# Substitutions in a minibinder against LpfB

The target is the chaperone protein LpfB from Enterobacteriaceae, possibly a single domain of it. Its site comprises a strand running from leucine through phenylalanine and tyrosine to arginine and proline, plus neighboring loops.

Target sequence: MLKMKIKNVLQIAVRTRLKLFYRPKGLPGSNLEAMKQLRFQCQNNQIVVNNDSAYNLTFNQFSINGQKIERAGMVLAKGKLNINLPAGTGNAHEVKYSIINDFGVAGEMLTKPIN

Starting minibinder, 65 residues: MKELKYNPGQEVLFEDVELVSEDKEFYIYQFPDGSKIKVKKKNSIKLKGGMYPIQKSDFILIIIQ

Co-folded model of the target and the binder:
């Protein structure tokens, strides 16, 4: 019988860090409406994502002029998020994105202009 | 059990939370300051590939110390 205790103990010691969203009762609108309200501006070679809704929004897919951005992250309720333009991106004109919904699944792809 | 009456008018993110135990109905999470919360399993979702726990339609967050 092979003794593998040291390896297994090392693997068990790895713990994951989580993010937890608290959603108070009675927020205006819905998560579905909030994902459609994102606005995008280009400033200082970055895309500024503006979220005026009461909901945190987590990106699934995100692209600028068709160039995909991996791990665009999340934009918090009433907050904004800056995303660096990839090298070689010309005049950034549009964002295509999808948001992870309340069931953990990406919603429809949405298209917004960059202003 | 005390009902939490905190309403900031928006969703709130708590970071660096750990799942430290669970029983048949609840997950027990720990915040960085050592405090804990008990969340019903049926009101929570754990996302594969990244942890974006979301929950609860009508819920009250319970902080367990």
């Amino acid at each position: 019988m092979l003794k593998m205790k040291i390896k297994n103990v090392l693997q068990i010691a790895v713990r994951t860090r989580l993010k937890l969203f608290y959603r108070p009762k009675g927020l205006p609108g819905s998560n579905l409406e909030a994902m459609k309200q994102l606005r995008f501006q280009c400033q200082n070679n970055q895309i500024v994502v503006n979220n005026d809704s009461a909901y945190n929004l987590t990106f699934n897919q995100f692209s600028i002029n068709g160039q995909k951005i991996e791990r665009a992250g999340m934009v918090l309720a009433k907050g904004k998020l800056n995303i660096n333009l990839p090298a070689g991106t010309g005049n950034a004109h549009e964002v295509k994105y999808s948001i992870i919904n309340d069931f953990g699944v990406a919603g429809e792809m949405l298209t917004k202009p960059i202003n | 059990m005390k009902e939490l009456k905190y309403n900031p008018g928006q969703e709130v993110l708590f970071e660096d939370v750990e799942l430290v135990s669970e029983d048949k109905e609840f997950y027990i999470y720990q915040f960085p300051d050592g405090s804990k919360i008990k969340v019903k399993k049926k009101n929570s979702i754990k996302l594969k590939g990244g942890m974006y726990p979301i929950q609860k339609s009508d819920f009250i967050l319970i902080i367990i110390q």

Initially, the binder's first strand pairs with target Leu18, Leu20 and Tyr22. Each design is compared with the parent sequence, the best so far, and its substitutions carry forward only if it replaces that parent. Every structure, gain, loss and tie here is estimated by computation, not measured.

## Asparagine in place of Leu47, lysine in place of Gln55

Together, these substitutions are predicted to favor binding. Leu47 rests against target Gly104, whereas asparagine contacts target Phe103 and hydrogen-bonds to its backbone. Position 55 has no stable contact either way, but neither substitution is isolated. Both enter the parent sequence.

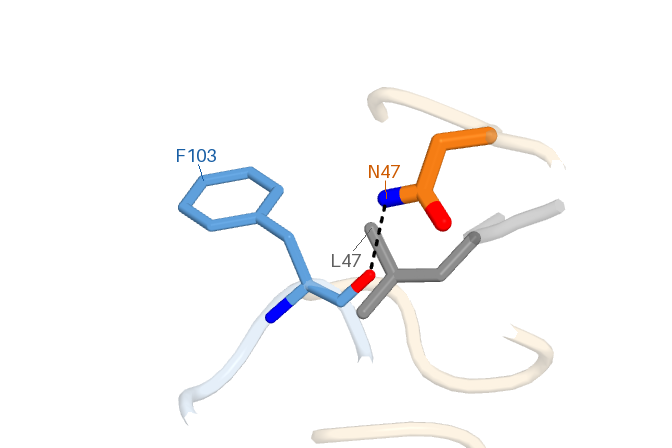
Asparagine (orange) in place of Leu47 (gray, superposed), beside target Phe103 (blue). The close-ups each come from a single predicted structure, whose polar contacts are dashed; some don't hold up in repeat predictions, and the text doesn't count them.

## Valine in place of Pro53

The Val53 change helps predicted binding. Proline lies against target Phe103, while valine only grazes target Asp102. Binder Asn47, Gly49 and Lys56 gain hydrogen bonds to the target backbone, perhaps because removing proline lets the strand settle. Valine is kept.

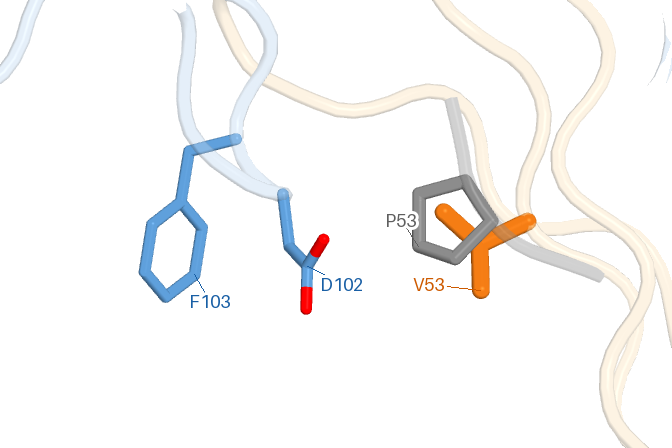
Valine in place of Pro53, with target Asp102 and Phe103.

## Proline in place of Glu11, tyrosine in place of Phe59

Versus the parent sequence, this design is predicted to bind far more weakly. Glu11 forms a salt bridge with target Arg23 and hydrogen-bonds to the backbone of target Ala54 and Asn56, while Phe59 contacts target Tyr22. The variant has no reliable pose. Proline lacks both charge and a backbone NH, though tyrosine may share the blame.

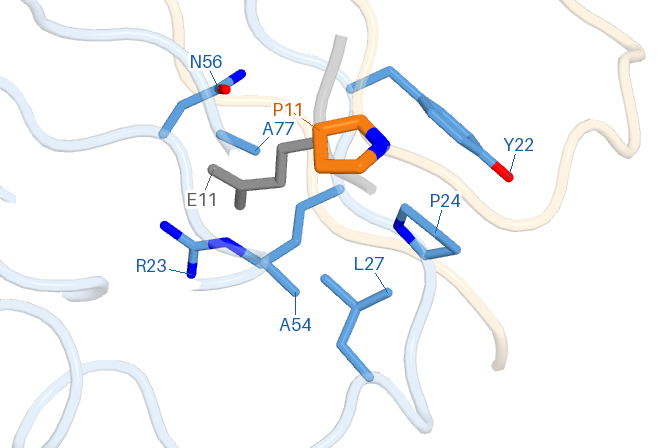
Proline in place of Glu11, near target Arg23, Ala54 and Asn56.

## Glutamate in place of Leu13, alanine in place of Glu15

What this pair does in the model is reduce binding. Leu13 covers target Lys19, Phe21 and Leu76. Glutamate forms a salt bridge to Lys19 and keeps Phe21 but leaves Leu76, possibly a poor trade on a largely hydrophobic patch. Position 15 is marginal either way, and several distant hydrogen bonds disappear.

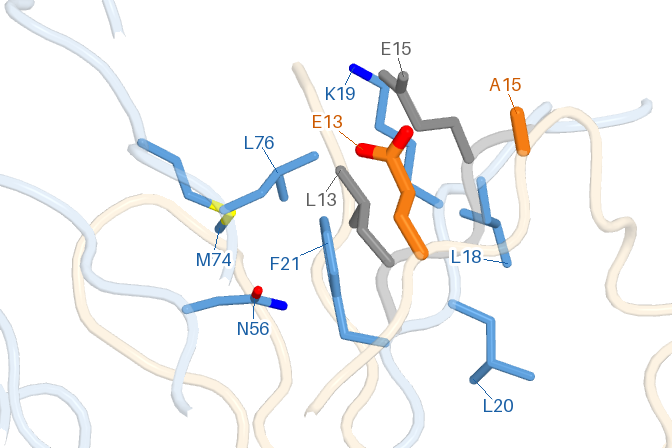
Glutamate in place of Leu13 and alanine in place of Glu15, near target Lys19, Phe21 and Leu76.

## Alanine in place of Val12

Alanine at this first-strand position disfavors predicted binding. Backbone pairing with target Tyr22 survives, but binder Asn7 and Pro8 leave target Pro24. Valine's branched side chain may help position the preceding loop.

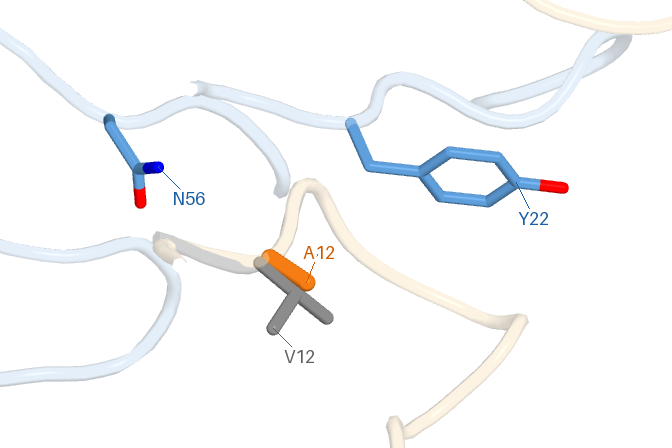
Alanine in place of Val12, with target Tyr22 and Asn56.

## Arginine in place of Glu11

The Arg11 change badly hurts predicted binding, and no dependable pose emerges. A positive charge replaces the salt-bridge partner of target Arg23. Repulsion is plausible, and both replacements tried here remove the carboxylate.

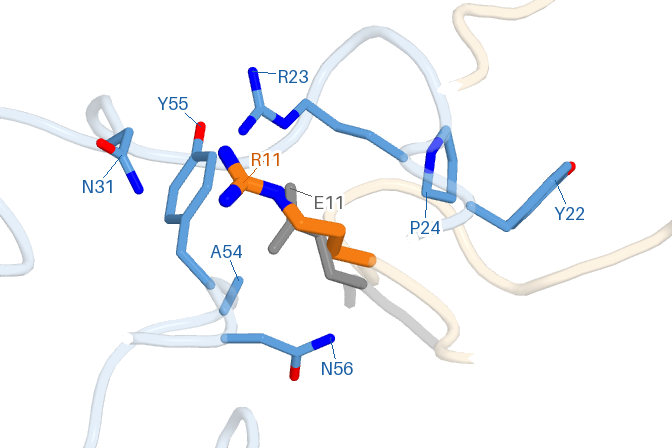
Arginine in place of Glu11, superposed on the earlier pose near target Arg23 and Tyr55.

## Aspartate in place of Lys56

Versus the parent sequence, the Asp56 design is predicted to be the stronger binder. This loop position loses its backbone hydrogen bond to target Lys25, while binder Lys48 gains contact with target Gly104 and binder Ile62 with target Phe21. A negative charge may suit the basic surroundings, although no salt bridge appears. Aspartate joins the parent sequence.

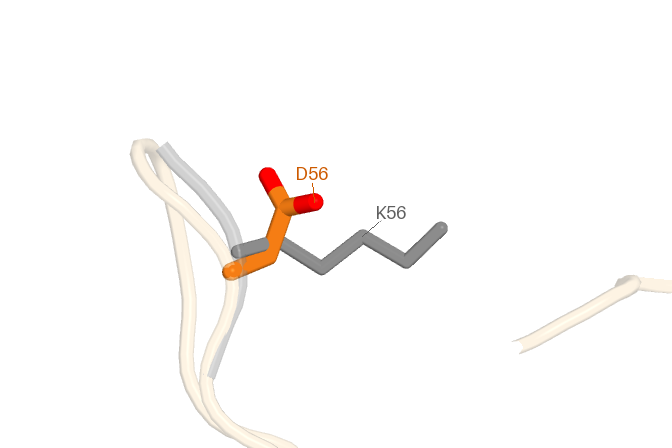
Aspartate in place of Lys56, with no target residue close enough to draw.

## Valine in place of Gly9

What valine does here is sharply reduce modelled binding. Both residues merely brush target Leu27 and Ala54, but binder Asn7 loses target Pro24 and binder Lys48 loses target Phe103 and Gly104. The loop may need a backbone shape that glycine adopts easily.

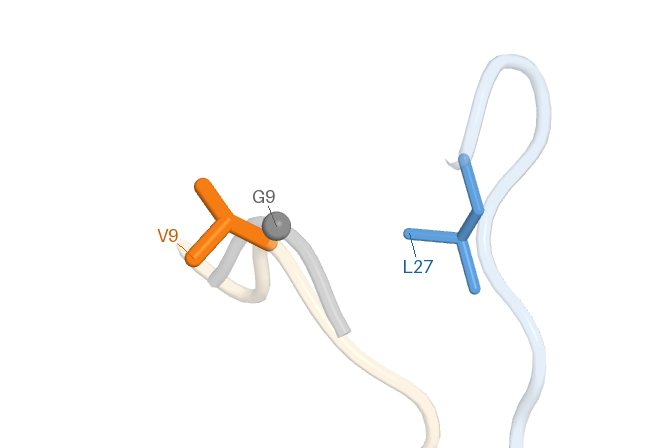
Valine in place of Gly9, near target Leu27.

## Tyrosine in place of Phe14

Tyrosine at this position has an essentially neutral predicted influence on binding. Either ring lies against target Leu20 and Tyr22, with backbone pairing intact, so the hydroxyl seems merely tolerated. Phe14 stays.

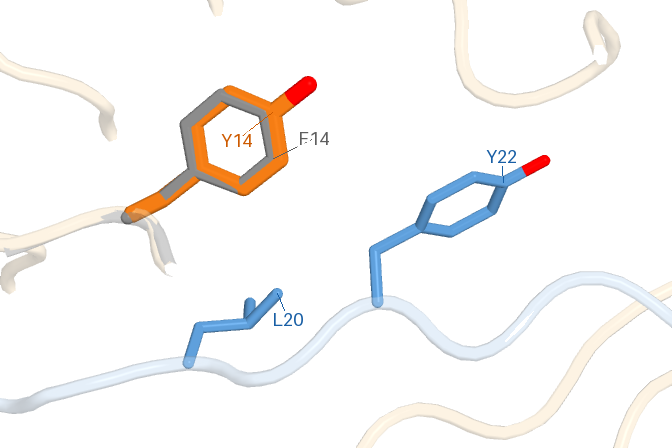
Tyrosine in place of Phe14, against target Leu20 and Tyr22.

## Aspartate in place of Asn47, methionine in place of Leu61

This double change greatly hurts computed binding. Position 47 shifts its hydrogen bond from the backbone of target Asp102 to that of Gly104, and methionine keeps target Leu20 but loses Tyr22. Placing an acid near Asp102, loosening the packing, or both could be responsible.

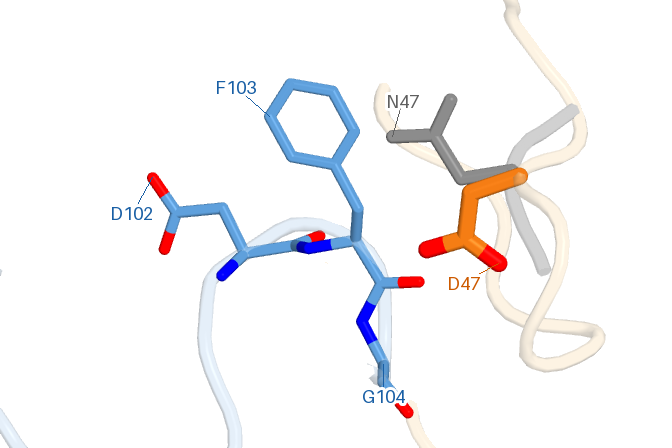
Aspartate in place of Asn47, superposed beside target Asp102, Phe103 and Gly104.

## Isoleucine in place of Asp16

The Ile16 design is predicted to be much weaker than the parent sequence. Isoleucine leans on target Arg17, but aspartate's backbone pairing with target Leu18 is gone. Binder Leu19 newly pairs with target Thr16, suggesting a costly rearrangement of the strand.

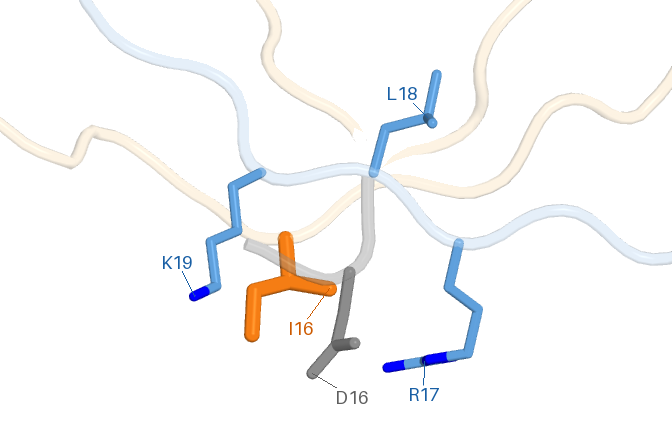
Isoleucine in place of Asp16, with target Arg17, Leu18 and Lys19.

## Serine in place of Val53, glutamate in place of Leu61

What these substitutions do is cut predicted binding severely. Position 61 abandons target Leu20 and Tyr22, and the pose moves, bringing Ser53 to target Phe21. Charge probably suits the hydrophobic patch poorly, but serine's share is unresolved.

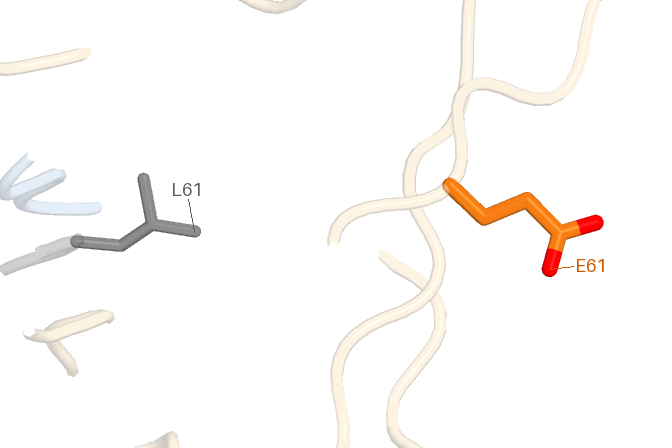
Glutamate in place of Leu61, superposed, with no target residue within drawing range.

## Glutamate in place of Gln30, leucine in place of Asp58

Together these strongly disfavor modelled binding. Position 30 has no lasting contact either way, while Leu58 loses aspartate's backbone pairing with target Lys25, and the binder shifts. The loop may prefer a polar residue, though neither substitution is tested alone.

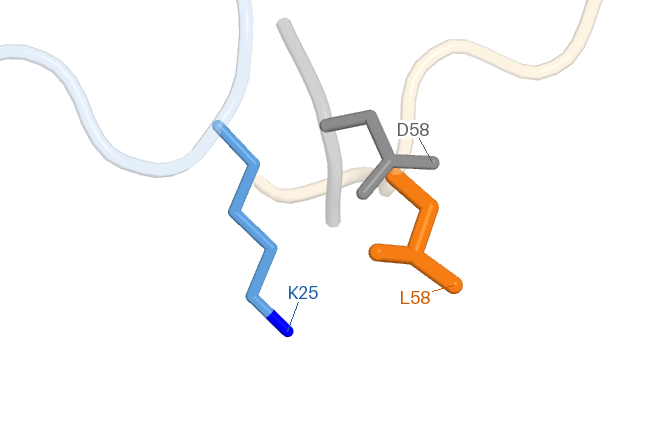
Leucine in place of Asp58, superposed near target Lys25.

## Asparagine in place of Val53

The Asn53 change hurts predicted binding greatly. Position 53 moves from near target Asp102 to pair with target Phe21 and contact Tyr22. Serine also ends up at Phe21, suggesting that polar residues here upset the strand arrangement.

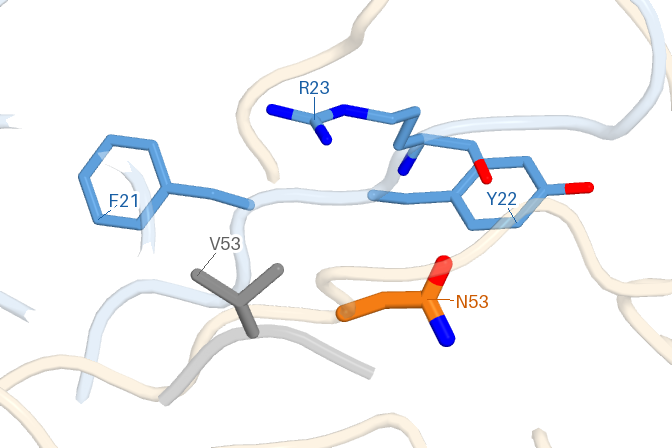
Asparagine in place of Val53, superposed near target Phe21, Tyr22 and Arg23.

## Glutamate in place of Leu19

The Glu19 design is predicted to bind about as well as the parent sequence. Both side chains only skim target Thr16 and Leu18, so this peripheral position apparently tolerates charge. Leu19 stays.

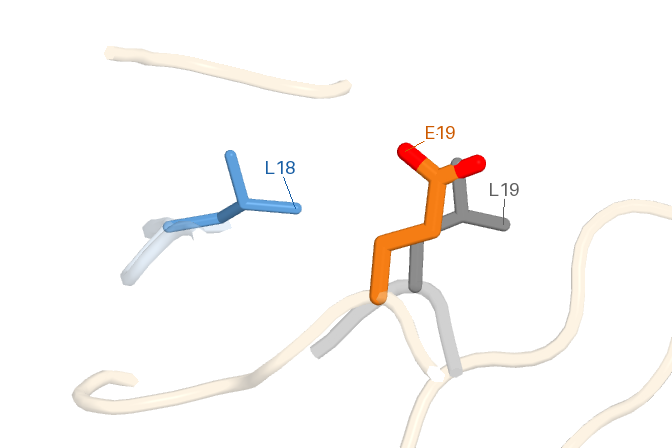
Glutamate in place of Leu19, beside target Leu18.

## Isoleucine in place of Pro8, proline in place of Gln30

What this pair does is lower computed binding. Pro8's faint contact with target Tyr22 and Pro24 vanishes, and position 30 remains off the interface. Either a looser loop or a proline disrupting the binder's second strand could explain it.

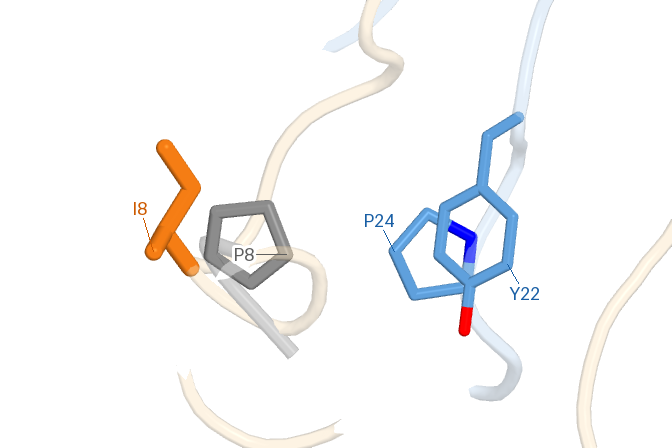
Isoleucine in place of Pro8, near target Tyr22 and Pro24.

## Isoleucine in place of Val17

Isoleucine at this strand position is expected to disfavor binding. It keeps valine's pairing and packing with target Leu18 but loses Leu20, which suggests that the extra carbon fits poorly.

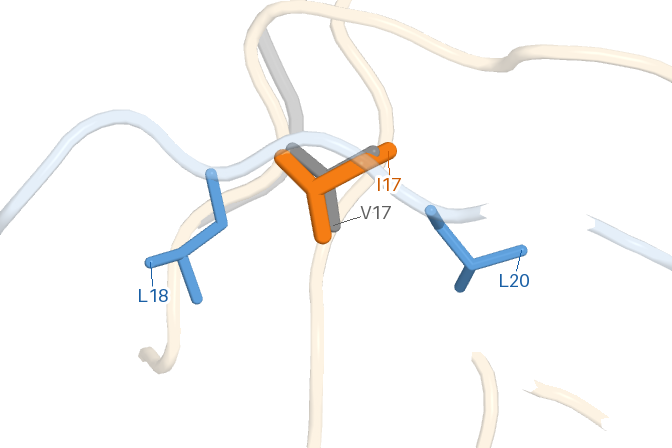
Isoleucine in place of Val17, with target Leu18 and Leu20.

## Serine in place of Asn47

The Ser47 change hurts predicted binding. Both residues hydrogen-bond to the backbone of target Asp102 and touch Phe103, so the contacts leave the loss unexplained.

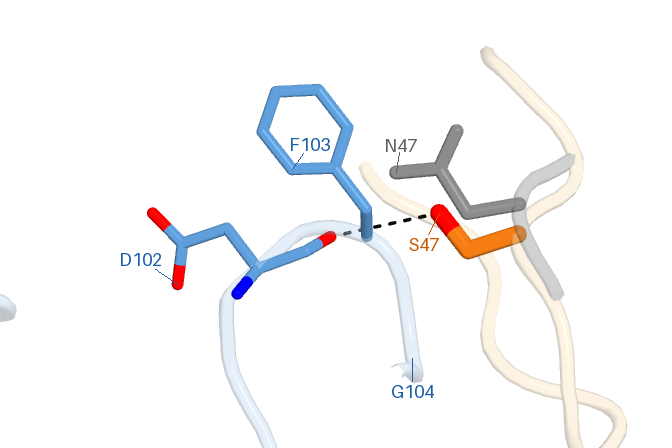
Serine in place of Asn47, beside target Asp102, Phe103 and Gly104.

## Tyrosine in place of Phe59, lysine in place of Ile60

This design is predicted to be far weaker than the parent sequence. Tyr59 hardly reaches target Tyr22, Lys60 loses isoleucine's pairing and packing with target Arg23, and the pose changes. Lysine may repel that arginine, but tyrosine, never tried alone, could also contribute.

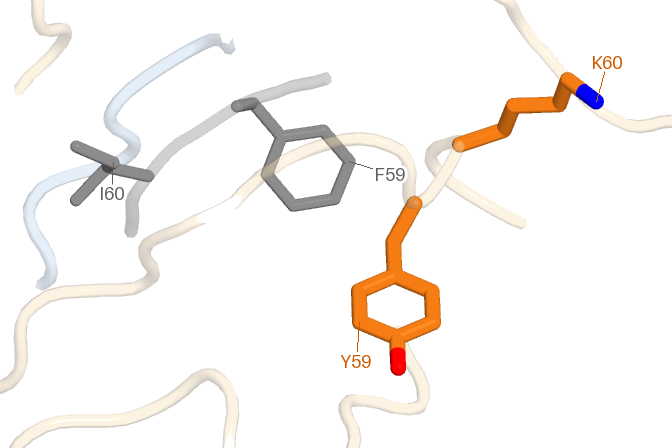
Tyrosine in place of Phe59 and lysine in place of Ile60, superposed, with no target residue near enough to draw.

## The resulting sequence

The best design carries Asn47, Val53, Lys55 and Asp56. It has a confidently modelled interface and is predicted to bind far better than the start.

Final minibinder: MKELKYNPGQEVLFEDVELVSEDKEFYIYQFPDGSKIKVKKKNSIKNKGGMYVIKDSDFILIIIQ

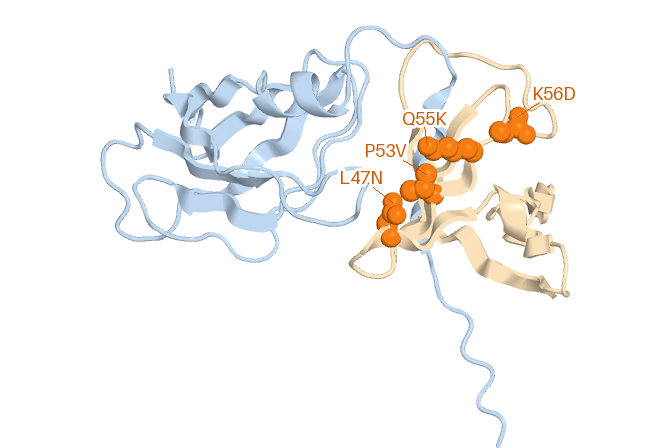
The final complex, with the target pale blue, the binder pale orange and substituted side chains as orange spheres.

## What the target wants

The predictions favor backbone pairing along both edges of the target strand. Binder residues 12, 14, 16 and 17 follow one edge, and Ile60, Ile62 and Ile64 the other. Hydrophobic side chains cover it: Val17, an aromatic residue at 14 and Leu61 against target Leu20, and Leu13 against target Phe21 and Leu76.

Among polar residues, the models favor binder Glu11 opposite target Arg23, Asn47 beside target Asp102 and Phe103, and aspartate over lysine at 56. Binder Gly9, Val12, Asp16 and Val53 seem to matter mainly by holding the backbone in shape.

The predictions argue against removing the acid at binder position 11, adding bulk at 9 or 17, and placing polar residues at 53. Charges at 13, 47, 60 and 61 also look unfavorable, although each is tested only alongside another substitution.